Researcher: Which surface does this antibody Fv cover on its target, large ribosomal subunit protein bL28 from Phenylobacterium zucineum?

The target sequence is: MSRRCEITGVGPMVGHNVSHSNIKTKRRFMPNLTKVTVLSDALGQNVTLRVTNAALRTVDAKGGLDAVLLKARDEVLSPRALKIKRQIKAKLAEQPAA

The starting design is: VH: QVQLVQSGAEVKKPGASVKVSCKASGYTFTDYGISWVRQAPGQGLEWMGWIFSEYDLTSYNQKLQGRVTMTTDTSTSTAYMELRSLRSDDTAVYYCARLTLGNGMTMDYWGQGTLVTVSS VL: DIVMTQSPDSLAVSLGERATINCKSSQSLTKKNSGNNYVTWYQQKPGQPPKLLIYWTSKRASGVPDRFSGSGSGTDFTLTISSLQAEDVAVYYCQSRYGGVHTFGQGTKLEIK

The predicted pose of the binder on its target:
């Protein structure tokens, strides 16, 4: 299971710690991911995704989940988030019976 | 300060077309859609359609029988609504509104309206 | 097609009193597991464009006074003004969405009694 934000693709990062002797040691920087339930207005349904708090703030700033998913590149979305994006597009193209 | 400024009033004859413009400012134009709503004199609101050009998404009211086309020009942050084959019952004030994808797809800021009068 | 029917068509309410406007959809706006029904309310004062009032059935838009509240689920929705003010004279519209299609109610004219 990847430890990546399902919306932004942010995942583990590698950096260095410098010891007293100037020896570099490799360190992983893990994103803080929270399992959250977020509403999709187009779908009229709640969806559950693992995201960073920064991604949640972006959702608020852009007027909701749908706008963020539609604008996101497919390559950065998790398989689940990409499926939701495609469902949103299909729902918005739907016409109710006359 | 979000603003939507529409083109001026128009008088048309039946069978003609009208194209109303809506120039947006004060926000990132491509982050939102534009919805068009009309109101005949003394009548309620009638949704005409919306466009999210960034995502190649449009939706039109089927009651307009394919007479309406909505477009945008992102370089000028301007939306357009063209209504063809005008009839006298198309006389109305035409509004553009900024359309969110979130918040239940709401029309949160509205233009001033454009009166289109169709008469012989 | 979804039809949104408002009641009453018009009402007169005394200043400071409670005004209630109902909106009914021809089909349920709720899906299992969503927990949310979405009706949007707009206010249109004479000679002005409409103004967003309530979204997500019950959430006030920015700058909307606390006296405005929305509620409802399924097919039945309500806009309430807890203490009517003179500036609240307007026509109120509910609006729903199904797929890509938006539908307005016919409007409710609110006057001071």
């Amino acid at each position: 299971m990847s430890r990546r934000c399902e919306i932004t693709g942010v995942g583990p990062m590698v950096g260095h710690n410098v010891s007293h002797s100037n020896i570099k040691t490799k360190r992983r920087f893990m994103p803080n991911l929270t399992k959250v339930t977020v509403l999709s207005d187009a779908l009229g349904q709640n969806v559950t995704l693992r995201v960073t708090n920064a991604a949640l703030r972006t959702v608020d700033a852009k007027g909701g989940l749908d706008a963020v998913l539609l604008k996101a590149r497919d390559e950065v979305l998790s398989p689940r988030a990409l499926k939701i994006k495609r469902q949103i597009k299909a729902k918005l193209a739907e016409q109710p019976a006359a | 300060q979000v603003q939507l400024v529409q083109s001026g009033a128009e008088v048309k004859k039946p069978g003609a077309s009208v194209k109303v413009s809506c120039k947006a400012s004060g926000y990132t134009f491509t982050d939102y859609g534009i919805s068009w709503v009309r109101q005949a004199p003394g009548q309620g609101l009638e949704w005409m359609g919306w466009i999210f050009s960034e995502y190649d998404l449009t939706s039109y009211n089927q009651k307009l029988q394919g007479r309406v086309t909505m477009t945008t020009d992102t370089s000028t942050s301007t939306a357009y609504m063209e209504l063809r084959s005008l009839r006298s019952d198309d006389t109305a004030v035409y509004y553009c509104a900024r359309l969110t994808l979130g918040n239940g797809m709401t029309m949160d800021y509205w233009g001033q309206g454009t009166l289109v009068t169709v008469s012989s | 097609d979804i039809v949104m029917t408002q009641s009453p068509d018009s009402l007169a309410v005394s200043l400071g009193e409670r005004a209630t406007i109902n909106c009914k959809s021809s089909q349920s706006l709720t899906k299992k597991n969503s927990g949310n029904n979405y009706v949007t309310w707009y206010q249109q004062k004479p000679g002005q464009p409409p103004k967003l009032l309530i979204y997500w059935t019950s959430k006030r838009a920015s700058g909307v006074p606390d006296r405005f509240s929305g509620s409802g689920s399924g097919t039945d929705f309500t806009l309430t003004i807890s203490s009517l003010q003179a500036e609240d004279v307007a026509v109120y519209y509910c609006q729903s969405r199904y797929g890509g299609v938006h539908t307005f109610g016919q409007g409710t004219k609110l006057e001071i009694k």

Modeller: It covers a strand and its adjoining loop around L39 and D41, a helical patch around A67, L70 and K71, and the C-terminal stretch from L92 onward. Target residues have no prefix, while H: and L: mark the binder's heavy and light chains, each numbered sequentially. All structures and binding effects here are computed, not measured in a laboratory. Each mutant is compared with the template, the best design so far.

Researcher: What happens with H:G104K and L:Y98R?

Modeller: The backbone of H:G104, in CDR-H3, hydrogen-bonds to D41, and L:Y98, in CDR-L3, rests against P96. The mutant is predicted to bind far worse. No reliable pose emerges; lysine may crowd the glycine's site, or arginine may suit proline less than a ring does.

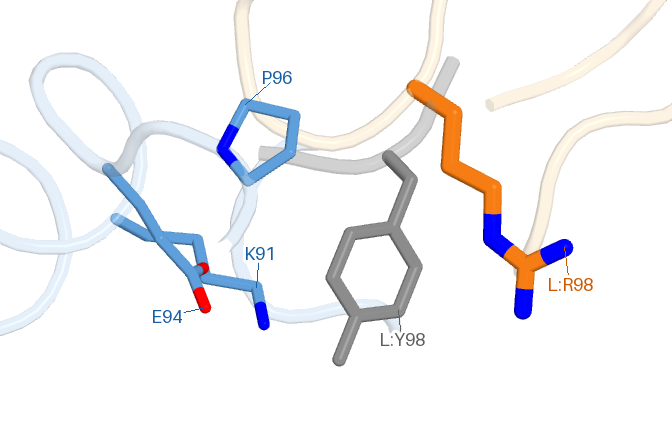
L:Y98R near K91, E94 and P96, with the old side chain gray, the new one orange and target residues blue. Here and below, any dashes link polar atoms that lie close in one sampled model; the description keeps to bonds found in a majority of the models.

Researcher: And L:K31T with L:R97Y?

Modeller: L:K31, in CDR-L1, has no lasting target contact, while L:R97 hydrogen-bonds to the backbone of D41 and A42. Computed binding drops sharply, leaving the pose uncertain. Tyrosine probably cannot replace arginine's several hydrogen-bond donors.

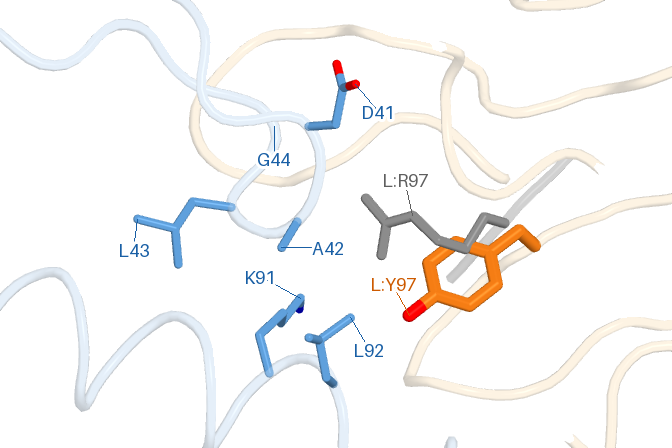
L:R97Y near D41, A42 and L92.

Researcher: What does H:S59R do?

Modeller: H:S59, in CDR-H2, hydrogen-bonds to Q95. The edit is expected to reduce affinity. There is no dependable pose to inspect, but arginine may be too long for this spot.

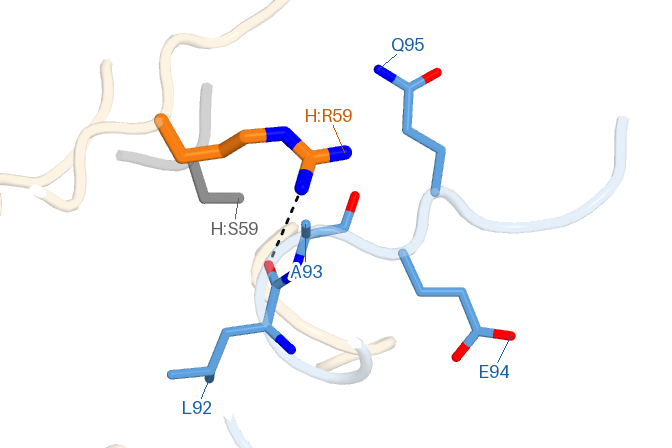
H:S59R near E94 and Q95.

Researcher: How about H:Y55D with L:R97H?

Modeller: H:Y55, in CDR-H2, lies against L70 and K71, and L:R97 holds the D41 loop. The pair is predicted to destabilize the complex severely. No convincing pose results. Histidine may fall short of the loop, or aspartate may be unwelcome beside a leucine.

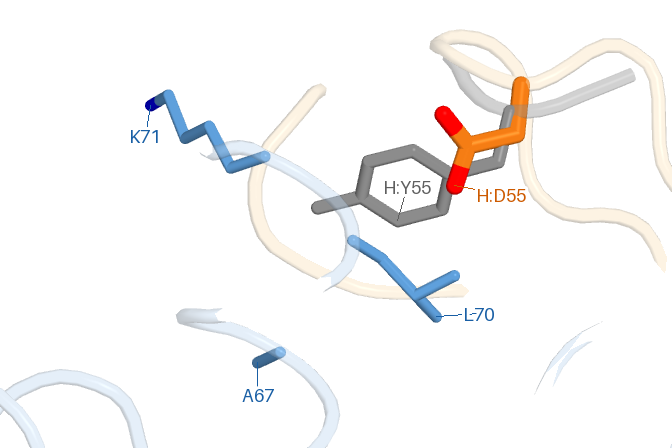
H:Y55D near A67, L70 and K71, with the mutant laid onto the template's pose.

Researcher: What comes of L:K31V and L:Y38R?

Modeller: L:K31 has no regular partner, and L:Y38, also in CDR-L1, leans on L39. This mutant is inferior by the score. Valine touches G44 and arginine hydrogen-bonds to the D41 backbone, but those gains may not repay the lost packing on L39.

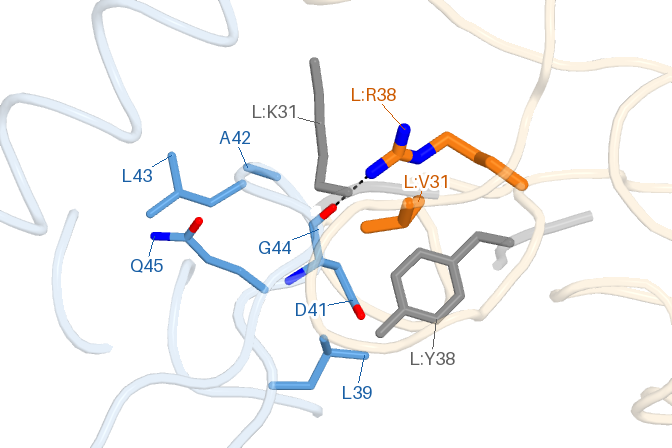
L:Y38R and L:K31V near L39, D41 and G44.

Researcher: And H:L57I with L:W56V?

Modeller: H:L57, in CDR-H2, grazes K89 and L92. L:W56, in CDR-L2, packs against D41 and hydrogen-bonds to it. Computed binding goes down. Isoleucine settles against K89 and L92, and contacts appear elsewhere, but valine loses hold of the target. Leaving D41 without this partner is the likely cost.

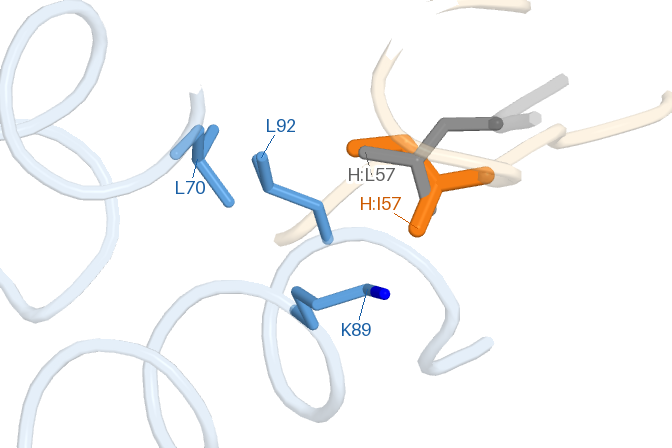
H:L57I near L70, K89 and L92.

Researcher: What about H:L101H and L:N36T?

Modeller: H:L101, in CDR-H3, sits against A67 and L70, while L:N36, in CDR-L1, makes no consistent contact. The mutant is predicted to bind worse. Histidine keeps A67 but loses L70, and threonine only brushes the D41 loop. A polar ring probably suits this hydrophobic patch poorly.

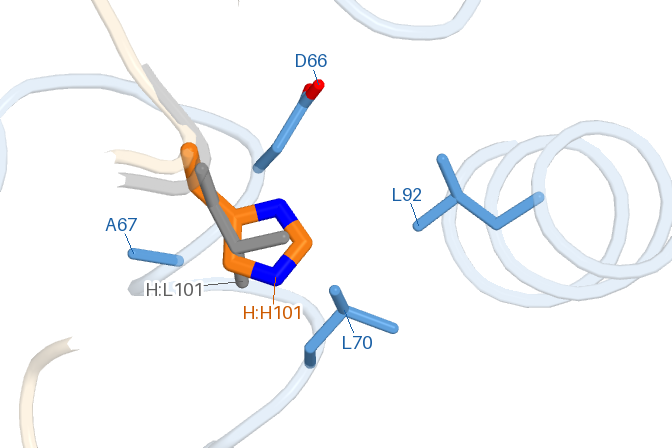
H:L101H near A67, L70 and L92.

Researcher: How does H:L57Y fare with L:Y38R?

Modeller: H:L57 skims K89 and L92, and L:Y38 rests on L39. Together the edits are expected to reduce affinity greatly, and the pose becomes unreliable. L:Y38R cost less alongside L:K31V, so the bulky tyrosine may add trouble of its own.

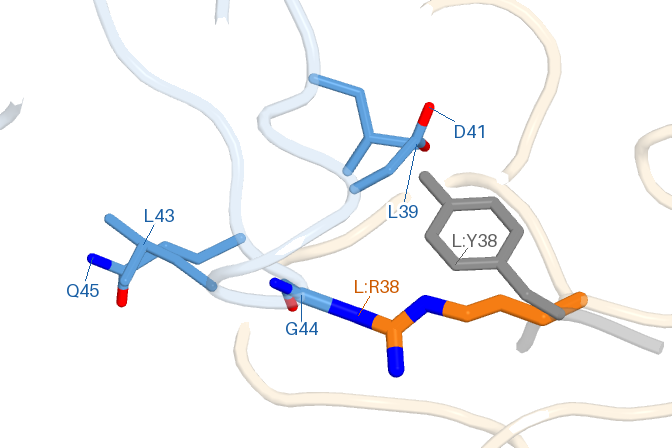
L:Y38R near L39 and D41.

Researcher: And L:Y98R with L:G99I?

Modeller: L:Y98 lies on P96, and its neighbour L:G99 lightly touches K91, L92 and E94. By the score, the mutant is far inferior. It has no trustworthy pose. Losing the ring is again a suspect, though a branched isoleucine could also strain CDR-L3.

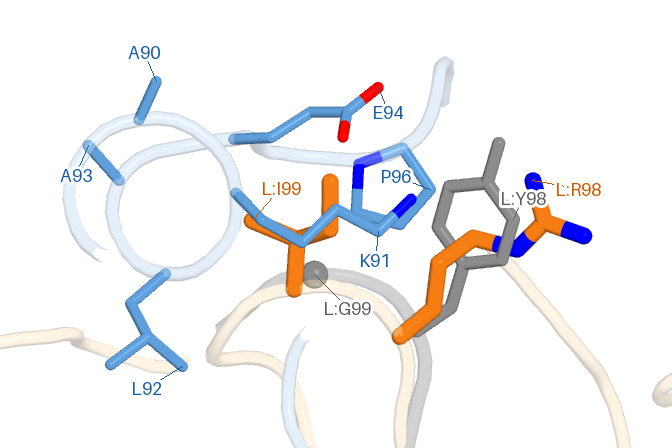
L:G99I and L:Y98R near L92, E94 and P96, with the mutant laid onto the template's pose.

Researcher: What of H:L57Y with L:S34Y?

Modeller: H:L57 only just reaches K89 and L92, as L:S34, in CDR-L1, does G44 and Q45. Computed binding falls steeply. With the pose unresolved, I can only suggest that one or both rings lack room.

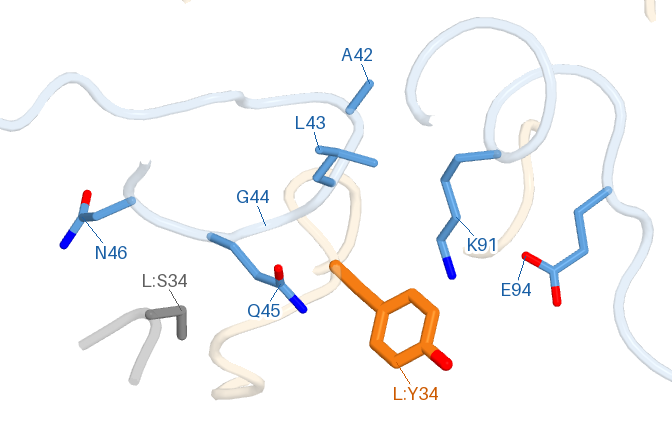
L:S34Y near G44 and Q45, with the mutant laid onto the template's pose.

Researcher: What happens with H:Y55G and H:N103P?

Modeller: H:Y55 packs against L70 and K71, and the backbone of H:N103 hydrogen-bonds to D41. This mutant is predicted to bind better and becomes the template. The pose shifts: glycine makes no lasting contact, proline brushes D41 and its surroundings, H:F52 gains L70 and K89, and H:W50 gains A93. Meanwhile the H:D31 salt bridge to K71, the H:G104 bond to D41 and the H:L101 contact with A67 disappear. Removing the ring may allow reseating, or proline may stiffen CDR-H3, but the contacts do not clearly explain the gain.

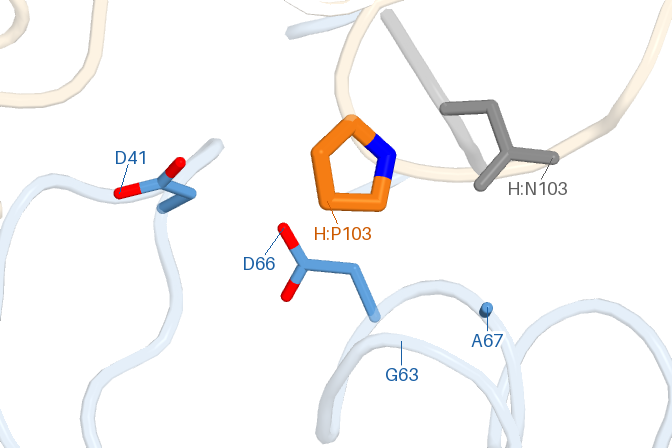
H:N103P near D41, G63, D66 and A67, with the old binder laid onto the new pose.

Researcher: And H:L101F on that template?

Modeller: H:L101 now packs only on L70. The edit is predicted to stabilize the complex and is carried forward. Phenylalanine spans A67, L70 and L92, probably filling the hydrophobic patch more fully than leucine, without histidine's polarity. The pose moves again, giving up contacts with K89 and A93, while H:D31 regains its K71 salt bridge and H:T30 hydrogen-bonds to that lysine.

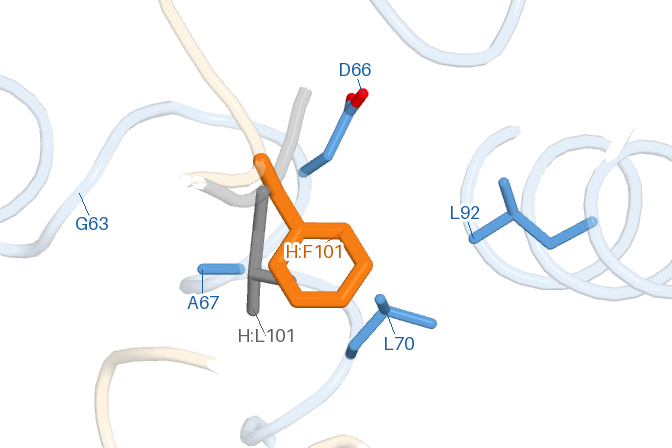
H:L101F near A67, L70 and L92, with the old binder laid onto the new pose.

Researcher: How about H:G102Q with L:W56R?

Modeller: H:G102 shares a backbone hydrogen bond with G63. L:W56 touches L39 and D41 and hydrogen-bonds to the latter. Computed binding goes up, so both edits enter the template. Glutamine hydrogen-bonds to the backbone of L39, L65 and D66, while arginine keeps L39 and forms a salt bridge with D41. Contacts from H:E54 and H:Q62 are lost. Bridging strand and helix could help, as could pairing the charge, and the credit cannot be divided.

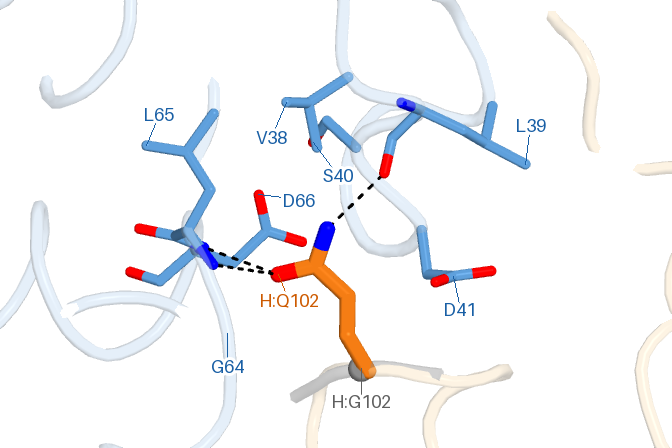
H:G102Q near L39, D41, L65 and D66.

Researcher: What does L:V101I do?

Modeller: L:V101, in CDR-L3, sits against P96. Predicted binding is about the same, and the template keeps valine. Isoleucine only skims E94, Q95 and P96, so its extra carbon apparently finds nothing to fill.

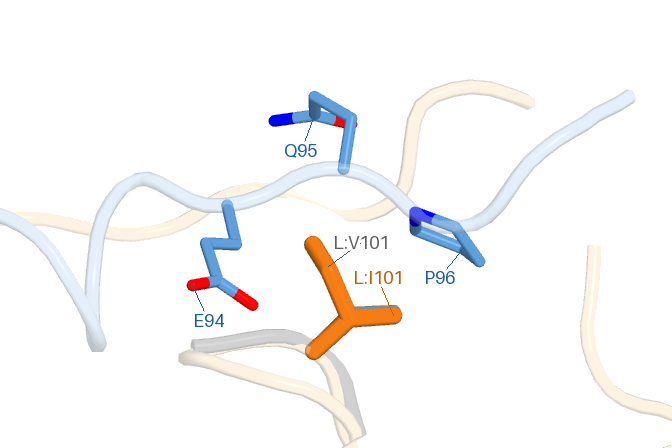
L:V101I near E94, Q95 and P96.

Researcher: And H:P103G with L:R97K?

Modeller: H:P103 grazes D41, and L:R97 still bonds to the backbone of D41 and A42. The mutant is predicted to bind much worse. Glycine gains a backbone hydrogen bond to D41, but lysine has no stable contact, and H:Q102 loses L39, D41 and L65 while gaining G63. Positive charge alone seems unable to replace arginine's flat, hydrogen-bonding head, though a looser CDR-H3 may share the blame.

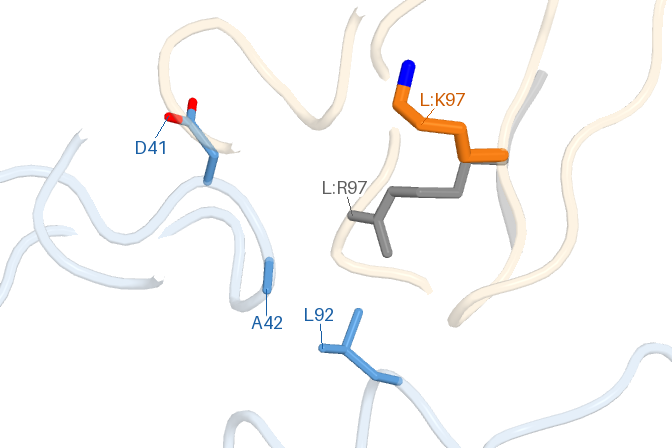
L:R97K near D41, A42 and L92.

Researcher: What about L:Y98F?

Modeller: L:Y98 lies against Q95 and P96. Computed binding is essentially unchanged, so tyrosine stays. Phenylalanine keeps the same contacts, which suggests that the ring does the work and the hydroxyl is dispensable.

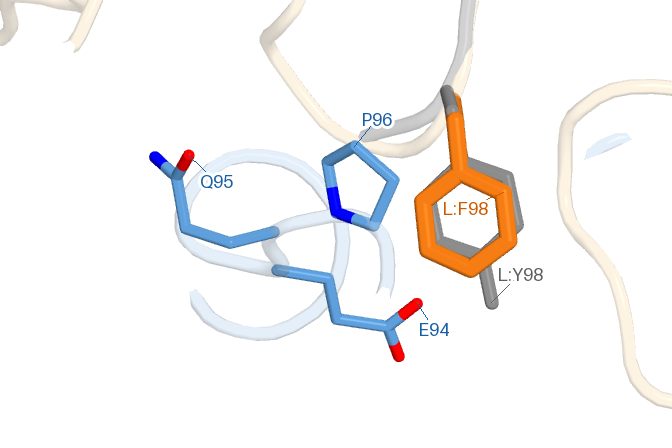
L:Y98F near E94, Q95 and P96.

Researcher: Which design comes out best overall?

Modeller: The one carrying H:Y55G, H:L101F, H:G102Q, H:N103P and L:W56R. It is predicted to bind far better than the starting design, with a confidently modelled interface.

Its sequence is: VH: QVQLVQSGAEVKKPGASVKVSCKASGYTFTDYGISWVRQAPGQGLEWMGWIFSEGDLTSYNQKLQGRVTMTTDTSTSTAYMELRSLRSDDTAVYYCARLTFQPGMTMDYWGQGTLVTVSS VL: DIVMTQSPDSLAVSLGERATINCKSSQSLTKKNSGNNYVTWYQQKPGQPPKLLIYRTSKRASGVPDRFSGSGSGTDFTLTISSLQAEDVAVYYCQSRYGGVHTFGQGTKLEIK

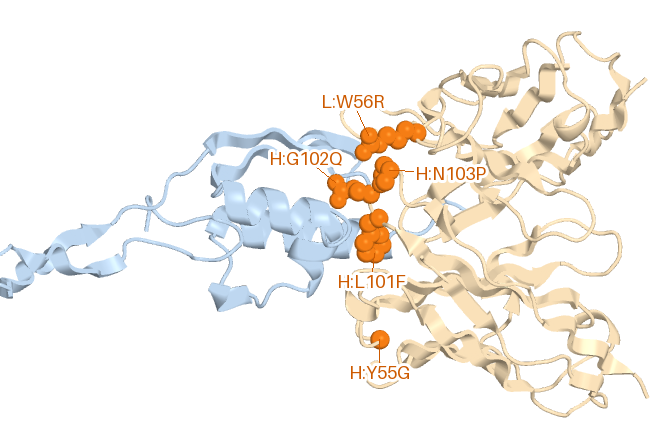
The whole final complex, with the target pale blue, the binder pale orange and side chains that differ from the start as orange spheres.

Researcher: So what does this target want from a binder?

Modeller: The predictions favor a large nonpolar ring at H:F101, covering A67, L70 and L92, with H:F52, H:W50 and H:M105 packing around that patch. Around D41 they favor hydrogen-bond donors and positive charge: L:R97 for the loop's backbone, L:R56 for the carboxylate, and H:Q102 reaching across to the helix. The favored design also has glycine at H:55 and H:104, proline at H:103, and acidic H:D31 facing K62 and K71. Against P96, either tyrosine or phenylalanine serves at L:98.

They disfavor arginine at H:59 and, less certainly because these edits come in pairs, any tested replacement of L:R97, histidine at H:101, valine at L:56, tyrosine at H:57, and arginine at L:38 or L:98.